# Mutating a minibinder against a cyanobacterial excinuclease ABC C subunit domain protein

Target, an excinuclease ABC C subunit domain protein from Cyanophyceae: MASYPSFSVDQILSNPNAVNPWLLEAKPFTQKRELPSVAAIYFVLRADEILYSGSSINLRKRWNGSGHRISQLIVDRPLENEIQLTWLRCQGNQRLYLQNMEMALIRGLDPLLNKTFKRTKNK

Starting minibinder, 82 residues: DDDDDDDDDDESEVLAFIIMFLGAMLQFLAEENGGKISEEVLEIFLDMAKFLQKQAKKLEDVYLEDKVEELIEMIEELLEAA

Computed backbone of the complex, before any changes:
């Protein structure tokens, strides 16, 4: 599986900006039923912006379940035809590791909709 | 306008860590008990998760809502297995 970049936990924690969400495995939001059933950190992309970063122990289940806040937000605005979902597969399903990597990526990549863990950047 | 430093930064991080800790603890307990956690314990986790969901909705924090939704789904799946 060498066609997509892979990252260790240490690489993500020390240099989250090395992750380029546009170079990862991808599906349009309208094809979310075809998402893989894997543990992953995921990104919600629109054109050249990162709207949201999240994680799940089962990507397909998360995006196709009821009550998914981000999916509802996409539909309500409506952005369905503008959204690309990309993801970084994580081996194992340890929630704590997924969430630590997610936190580092939120802080480093500064997605528009992630208010938690954002830091005031030196602008 | 780049004002992302509103007055809920500390509260949202505290809630995020609490949600994260509950999820990790529940995953640990499930793994240690072969997925068999008593309904009584799971209902306590569910009550806590629902309280956290109300707080996340008050803050209008999409990330917190996402994380607590995922926690609630995990608890409900474990209840079905209990």
């Amino acid at each position: 599986m060498a066609s997509y970049p892979s990252f260790s936990v240490d690489q993500i924690l020390s240099n989250p900006n090395a992750v380029n969400p546009w170079l990862l495995e991808a599906k349009p939001f309208t094809q979310k039923r075809e998402l893989p059933s894997v543990a992953a950190i995921y990104f919600v992309l629109r054109a050249d912006e990162i709207l949201y970063s999240g994680s799940s122990i089962n990507l397909r289940k998360r995006w196709n379940g009821s009550g998914h806040r981000i999916s509802q937000l996409i539909v309500d605005r409506p952005l369905e035809n503008e959204i690309q979902l990309t993801w970084l597969r994580c081996q194992g399903n340890q929630r704590l590791y997924l969430q630590n990597m997610e936190m580092a990526l939120i802080r480093g990549l500064d997605p528009l909709l992630n208010k938690t863990f954002k830091r005031t950047k030196n602008k | 306008d780049d004002d992302d430093d509103d007055d809920d930064d500390d509260e949202s991080e505290v809630l995020a860590f609490i949600i994260m800790f509950l999820g990790a603890m529940l995953q640990f307990l499930a793994e240690e008990n072969g997925g068999k956690i008593s309904e009584e314990v799971l209902e306590i986790f569910l009550d806590m998760a629902k309280f956290l969901q109300k707080q996340a909705k008050k803050l209008e924090d999409v990330y917190l809502e996402d994380k607590v939704e995922e926690l609630i789904e995990m608890i409900e799946e474990l209840l079905e297995a209990a």

The site on the target combines hydrophobic side chains (Y52, I70, L96, I106, F117) with basic ones (K61, R62, R69, R95) and the acidic E102. The binder's helix 1 lies against target L96 and F117, while its helix 3 runs past target Y52, E102 and R62.

All structures here are computed, and each effect on binding is a model's judgment of the interface, not a measurement. Every mutant is built on and compared with the reference, meaning the best design so far. Mutations are always in the binder.

## E73->D

Binder E73, in helix 3, forms a salt bridge with target R62. Versus the reference, the E73->D mutant is predicted to be about as good a binder. Aspartate keeps the bridge, which suggests that a shorter acid reaches well enough. The mutation is not kept.

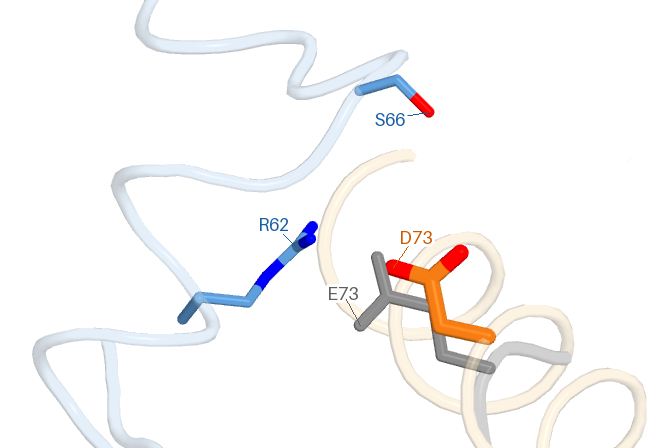
E73->D beside target R62 and S66, with the old side chain in gray, the new one in orange and target residues in blue. Each close-up shows one of several predicted models, with close polar atoms joined by dashes; the text goes by what most predictions agree on, which may be fewer bonds.

## E60->I

Binder E60 sits in a loop and only grazes target K115. With isoleucine there, the predicted hold on the target is neither tighter nor looser. I60 is just as peripheral, which probably explains why its charge matters little. Binder E65 stops packing against target R69 at no evident cost, and the reference is unchanged.

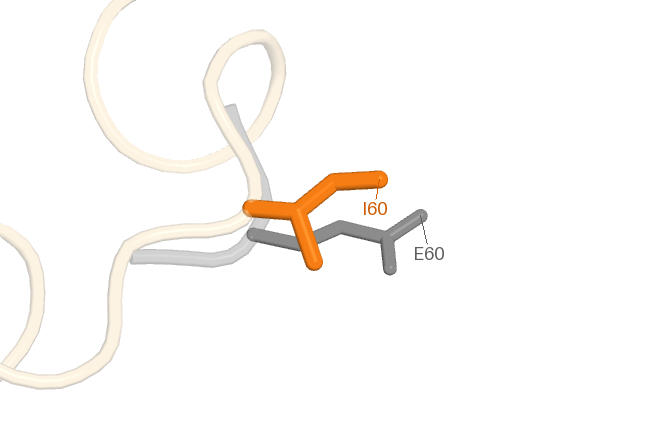
E60->I, with no target residue near enough to be drawn.

## S12->R

Binder S12, in helix 1, makes marginal contact with target T116. If you make S12->R, predicted binding goes up. Arginine lies against target K115 and T116, despite sharing the lysine's charge. Target R119 also joins in, packing with binder D9 and forming salt bridges with binder D10 and E13. The broader grip on this target loop seems to outweigh the repulsion. This mutant becomes the reference.

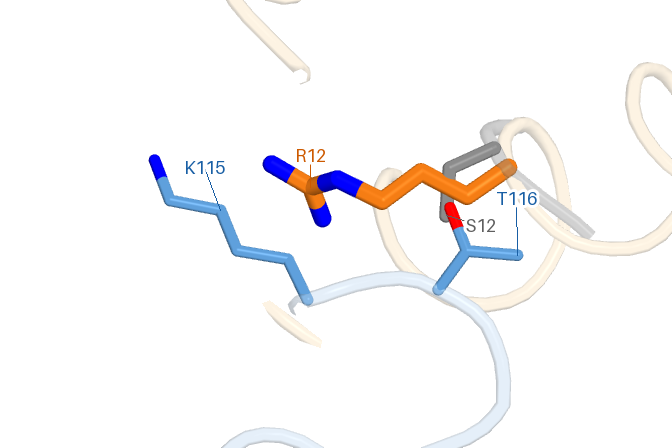
S12->R with target K115 and T116.

## V62->L + Y63->H

In helix 3, binder V62 rests on target I70. Binder Y63 nestles among target Y52, E102, I106, T116 and F117, and hydrogen-bonds to that glutamate. The computed outcome of the pair is a loss of binding.

Leucine reaches further, adding target Y52, R69, L73 and L113. Histidine keeps the hydrogen bond but loses target T116, and binder F17 comes away from target M103 and F117. The smaller ring may be responsible, though this mutant cannot separate the mutations. It is set aside.

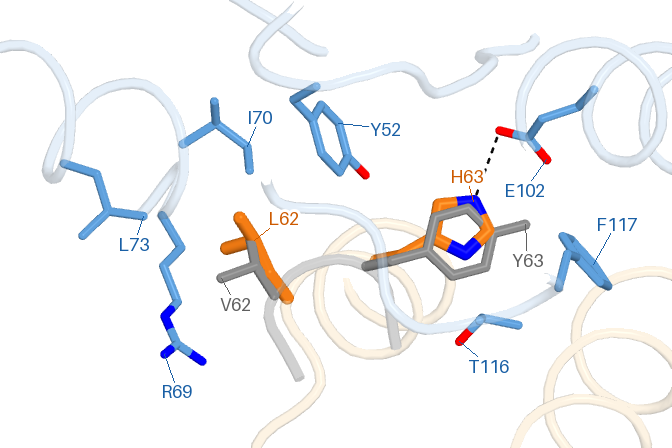
V62->L + Y63->H among target Y52, I70, L73, E102, T116 and F117.

## R12->Q + Y63->L

Binder R12 lies against target K115 and T116, while binder Y63 combines ring packing with its bond to target E102. From what the model says, this pair likely diminishes binding sharply.

Glutamine only brushes target K118, and the contacts with target R119 disappear. Leucine retains target Y52 and I106 but has no polar group to offer E102. Both losses plausibly contribute, and neither mutation is kept.

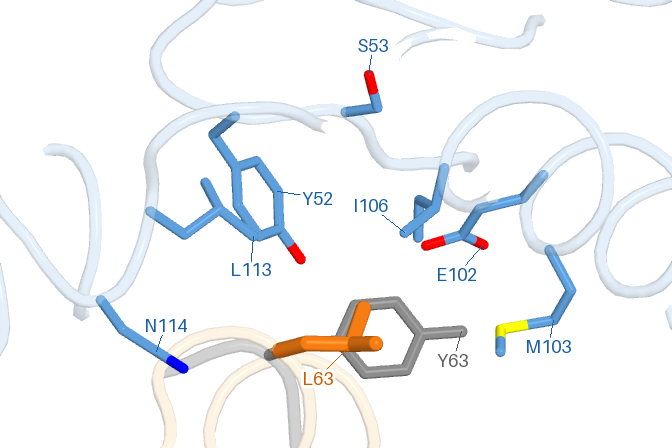
Y63->L with target Y52, E102 and I106.

## A24->T + Q27->E

In helix 1, binder A24 touches target L96, and binder Q27 hydrogen-bonds to the backbone of target N93 and R95. Together, the mutations are predicted to be roughly neutral for binding.

Threonine loses the L96 contact, and glutamate trades the backbone bonds for a salt bridge with target R95. Gains and losses may cancel. The reference stays.

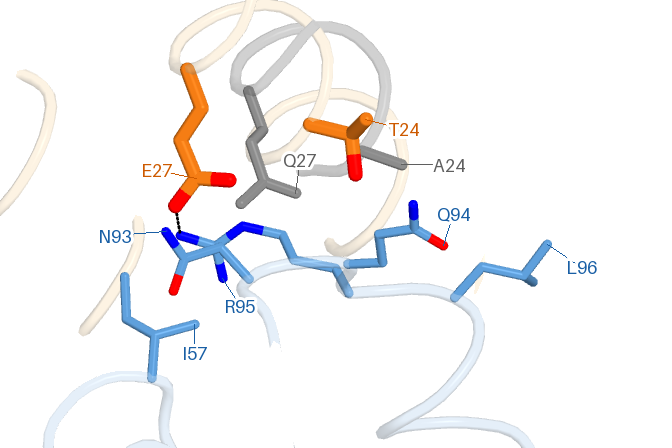
A24->T + Q27->E near target N93, R95 and L96.

## Y63->H

Here binder Y63, which spans target Y52, E102, I106, T116 and F117, changes alone. Versus the reference, the histidine mutant is predicted to be the weaker binder.

H63 still bonds to target E102 but no longer packs against T116, so that hydrogen bond is apparently only part of what tyrosine provides. This mutation could account for the earlier result with V62->L. Tyrosine stays.

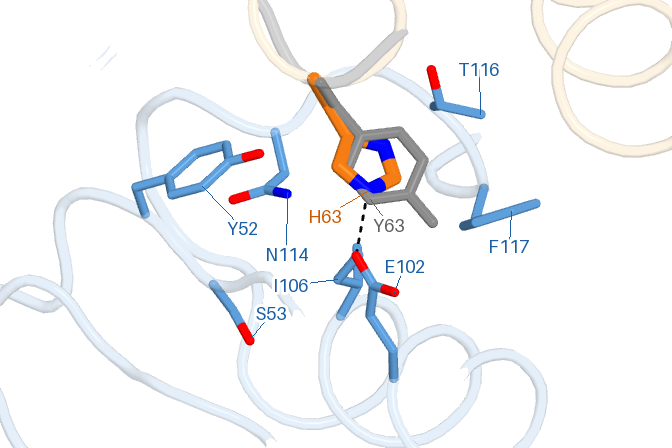
Y63->H with target Y52, E102, I106, T116 and F117.

## Q27->F + Y63->H

Binder Q27 bonds to the backbone of target N93 and R95, and binder Y63 to the side chain of target E102. With both replaced, the modelled hold is much looser.

Phenylalanine settles on target L96 but cannot make the amide's hydrogen bonds. Histidine keeps its bond with less packing, and binder E13 and F17 both leave target F117. The drop exceeds that of Y63->H alone, suggesting that Q27->F adds a cost here. Both are dropped.

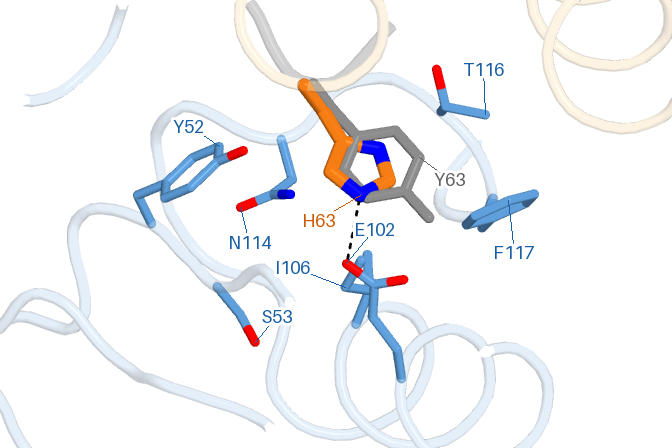
Y63->H surrounded by target Y52, E102, I106 and F117.

## D61->L + D66->Y

Binder D61, in the loop before helix 3, hydrogen-bonds to target T116. Binder D66, within that helix, bonds to target Y42 and Y52 and pairs with target R62. If you make both mutations, predicted binding falls steeply.

The model cannot place this binder reliably, so there are no new contacts to interpret. A bulky ring may disrupt the polar network around D66, but losing D61 could matter too. The reference is unchanged.

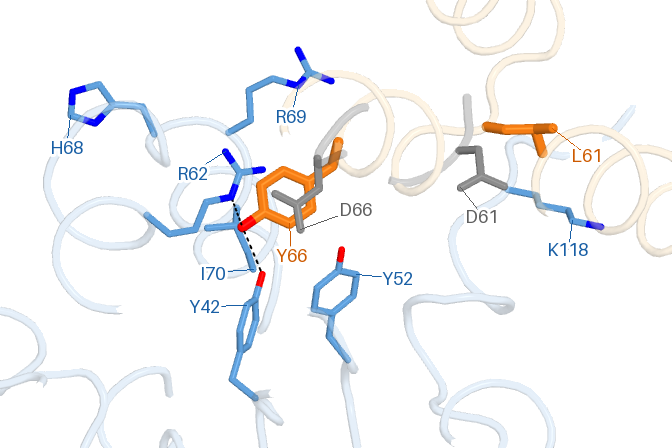
D61->L + D66->Y with target Y42, Y52, R62 and K118.

## E65->D + D66->M

In helix 3, binder E65 only skims target R69, whereas binder D66 links target Y42, Y52 and R62. The expected outcome of this pair is a loss of binding.

D65 remains marginal. Methionine packs against target Y52, H68, R69 and I70 and keeps a backbone bond to target R62, but the salt bridge and the bonds to the tyrosines are gone. Nonpolar contact seems a poor substitute for them, although D66->M is not tested alone. Neither mutation is kept.

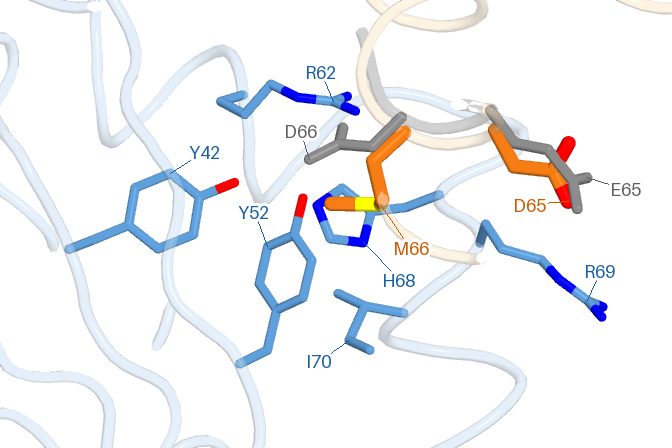
E65->D + D66->M with target Y42, Y52, R62, H68, R69 and I70.

## A24->T + V62->L

Binder A24 touches target L96, and binder V62 touches target I70. From what the model says, this combination likely enhances binding.

Leucine spreads across target Y52, I70, L73 and L113, while threonine hardly reaches target R95. Elsewhere, binder D6 gains a salt bridge with target K121, and the backbone of binder A16 bonds to target Q99. Better filling of the hydrophobic patch is the most plausible cause, but neither mutation is isolated. Both join S12->R in the new reference.

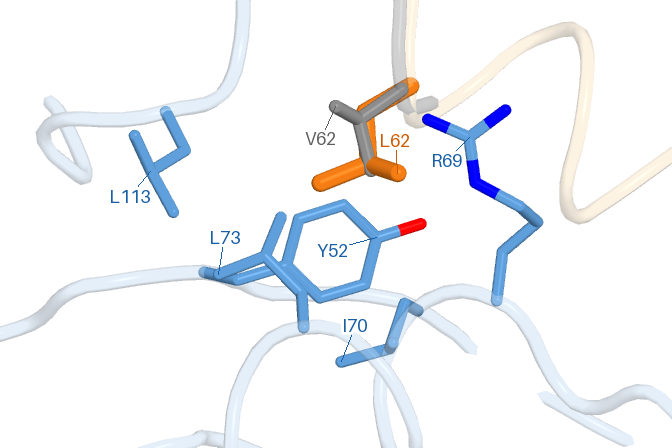
V62->L against target Y52, R69, I70, L73 and L113.

## A16->G + E73->M

Binder A16, in helix 1, rests on target F117 and bonds to target Q99, while binder E73 pairs with target R62. These mutations are predicted to be strongly detrimental to binding.

Glycine scarcely meets F117, and methionine cannot form the salt bridge. Glycine also tends to destabilize helices, so lost packing, lost charge and a floppier helix could all contribute. The mutant is discarded.

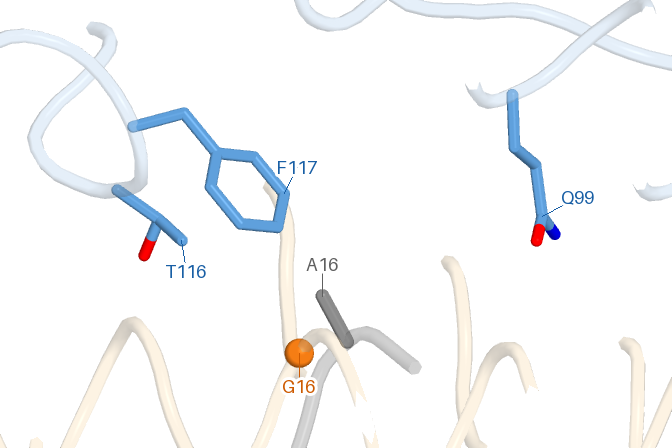
A16->G near target Q99, T116 and F117.

## F28->K + Y63->H

Binder F28, in helix 1, has no consistent target contact. Binder Y63 now packs with target E102, I106, T116 and F117. Versus the reference, this mutant is expected to be the weaker binder.

Lysine likewise finds no steady partner. Histidine keeps the bond to target E102 but trades target I106 for Y52, and binder D6 loses target K121. Given its earlier effect, Y63->H may be explanation enough. Neither is carried forward.

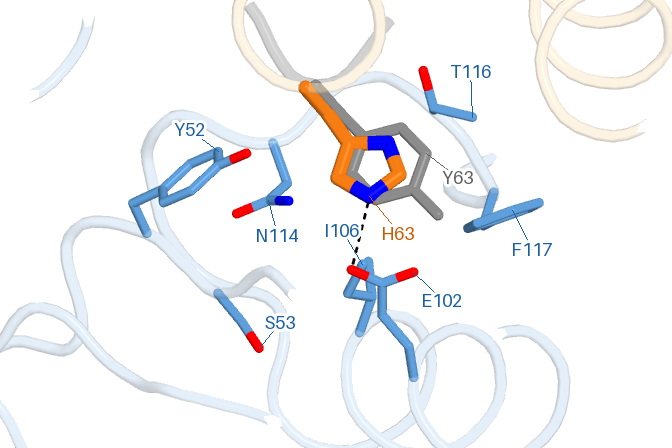
Y63->H beside target Y52, E102, I106, T116 and F117.

## L62->K + E69->S

Binder L62 covers target Y52, I70, L73 and L113, and binder E69, further along helix 3, forms a salt bridge with target R62. After both changes, the predicted hold is far looser.

Lysine keeps only target L73, and serine loses the bridge. A charge on a hydrophobic patch and one less acid beside an arginine are both plausible penalties. The reference stands.

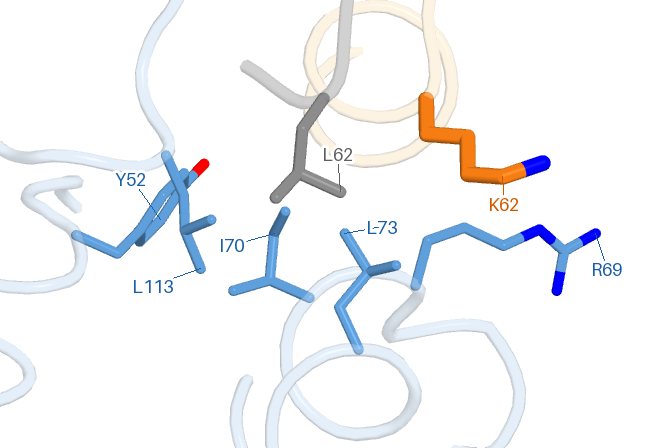
L62->K with target Y52, R69, I70, L73 and L113.

## A16->G + L62->A

Binder A16 sits on target F117, and binder L62 on the patch around target I70. If you trim both side chains, computed binding goes down.

Glycine and alanine make only glancing contact with those surfaces. Alanine is still nonpolar, so reach probably matters at position 62, although A16->G may carry some or all of the loss. Neither is kept.

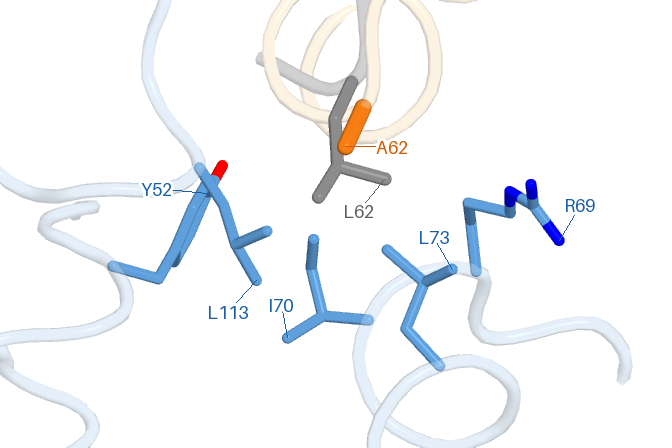
L62->A facing target Y52, I70, L73 and L113.

## D66->Q + E70->Q

Binder D66 engages target Y42, Y52 and R62. One helical turn on, binder E70 hydrogen-bonds to target S56 and pairs with target R95. The predicted outcome of swapping both acids for amides is a large loss of binding.

Q66 bonds instead to target H68 and the R69 backbone, and Q70 to the backbone of target S55. Binder M20 also leaves target R95 and L96. The new hydrogen bonds apparently cannot replace the charged network, and the acids stay.

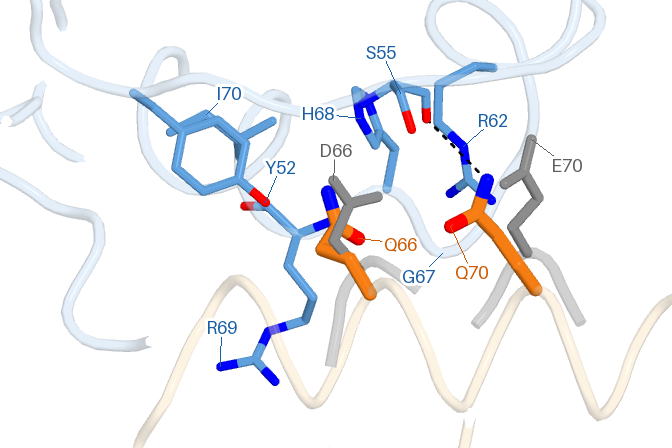
D66->Q + E70->Q with target Y52, S55, R62, H68 and R69.

## Y63->E

Binder Y63 bonds to target E102 and lies against target I106, T116 and F117. According to the model, Y63->E likely diminishes binding.

The binder shifts on the target. Glutamate gives up target E102 and I106, bonding instead to target N114 and the backbone of K115 and T116. Repulsion from E102 and the missing ring could both drive the rearrangement. Tyrosine is retained.

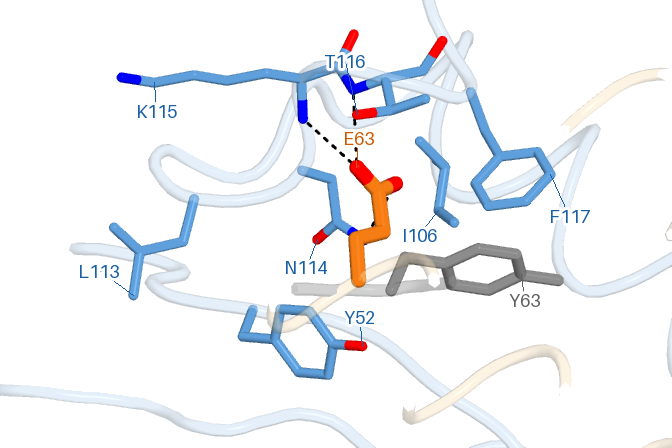
Y63->E among target Y52, N114, K115, T116 and F117.

## E69->Q + E70->K

Binder E69 pairs with target R62, while binder E70 engages target S56 and R95. This pair is predicted to be highly detrimental to binding.

The salt bridges at both positions vanish. Glutamine only brushes target G67, and lysine bonds to the backbone of target S55 while lying against target R62. Replacing negative charge with positive probably suits this arginine-rich surface badly, though the share of each mutation is unknown. Both are dropped.

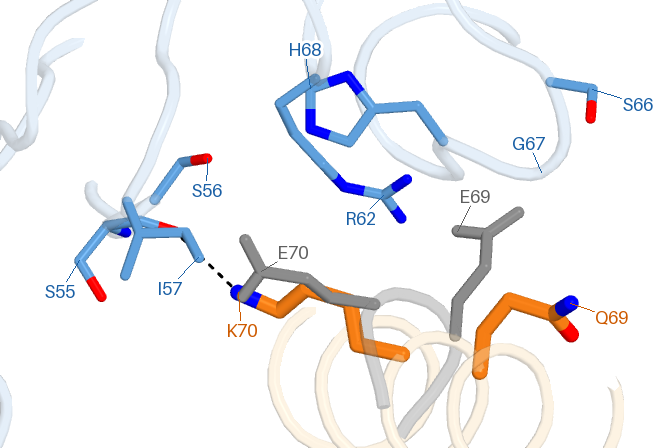
E69->Q + E70->K with target S55, S56, R62 and G67.

## Y63->H in the T24 and L62 background

Binder Y63, in contact with target E102, I106, T116 and F117, again changes alone, now with leucine as its neighbor. Versus the reference, the mutant is predicted to bind more weakly.

Histidine keeps the E102 bond and picks up target Y52, but loses target T116. Binder D6 also parts from target K121. Tyrosine's longer ring and hydroxyl seem to fit better in either background, so it stays.

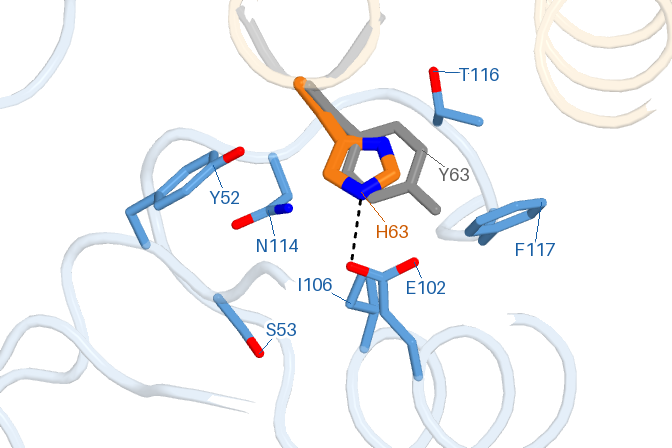
Y63->H amid target Y52, E102, I106, T116 and F117.

## The resulting design and what the target wants

The best design carries S12->R + A24->T + V62->L. It is predicted to bind better than the starting design, and its interface is modelled with confidence.

Final sequence: DDDDDDDDDDEREVLAFIIMFLGTMLQFLAEENGGKISEEVLEIFLDMAKFLQKQAKKLEDLYLEDKVEELIEMIEELLEAA

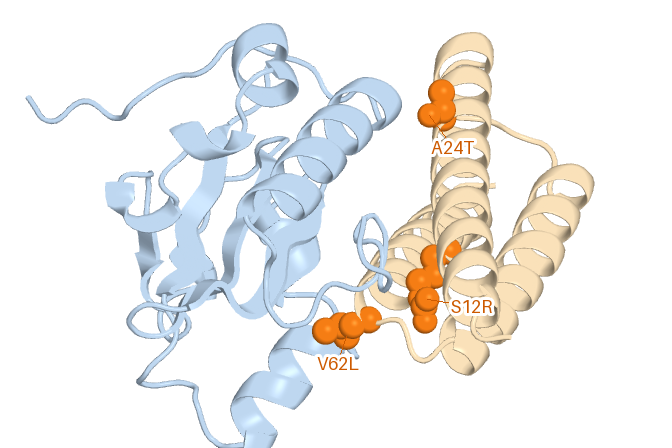
The final complex, with the target in pale blue, the binder in pale orange and side chains that differ from the start as orange spheres.

The predictions favor a well-packed start to binder helix 3. Position 62 does best with a sizeable aliphatic side chain, here leucine, over target Y52, I70, L73 and L113. Position 63 prefers tyrosine, which packs broadly while bonding to target E102. Histidine and glutamate each lower predicted binding on their own, and the mutant containing leucine there also fares poorly.

Further along, they favor acids facing the target's basic surface: binder D66 for target Y42, Y52 and R62, binder E69 and either acid at 73 for target R62, and binder E70 for target S56 and R95. In helix 1, they favor arginine at 12 against target K115 and T116, with nearby binder acids meeting target R119, and alanine at 16 against target F117. Binder position 60 looks more tolerant.

The changes to avoid are replacing binder Y63, neutralizing or reversing those helix 3 acids, shrinking or charging position 62, and putting glycine at 16. Apart from Y63, these warnings rest on paired mutations, so the overall predicted pattern is firmer than the role of any one residue.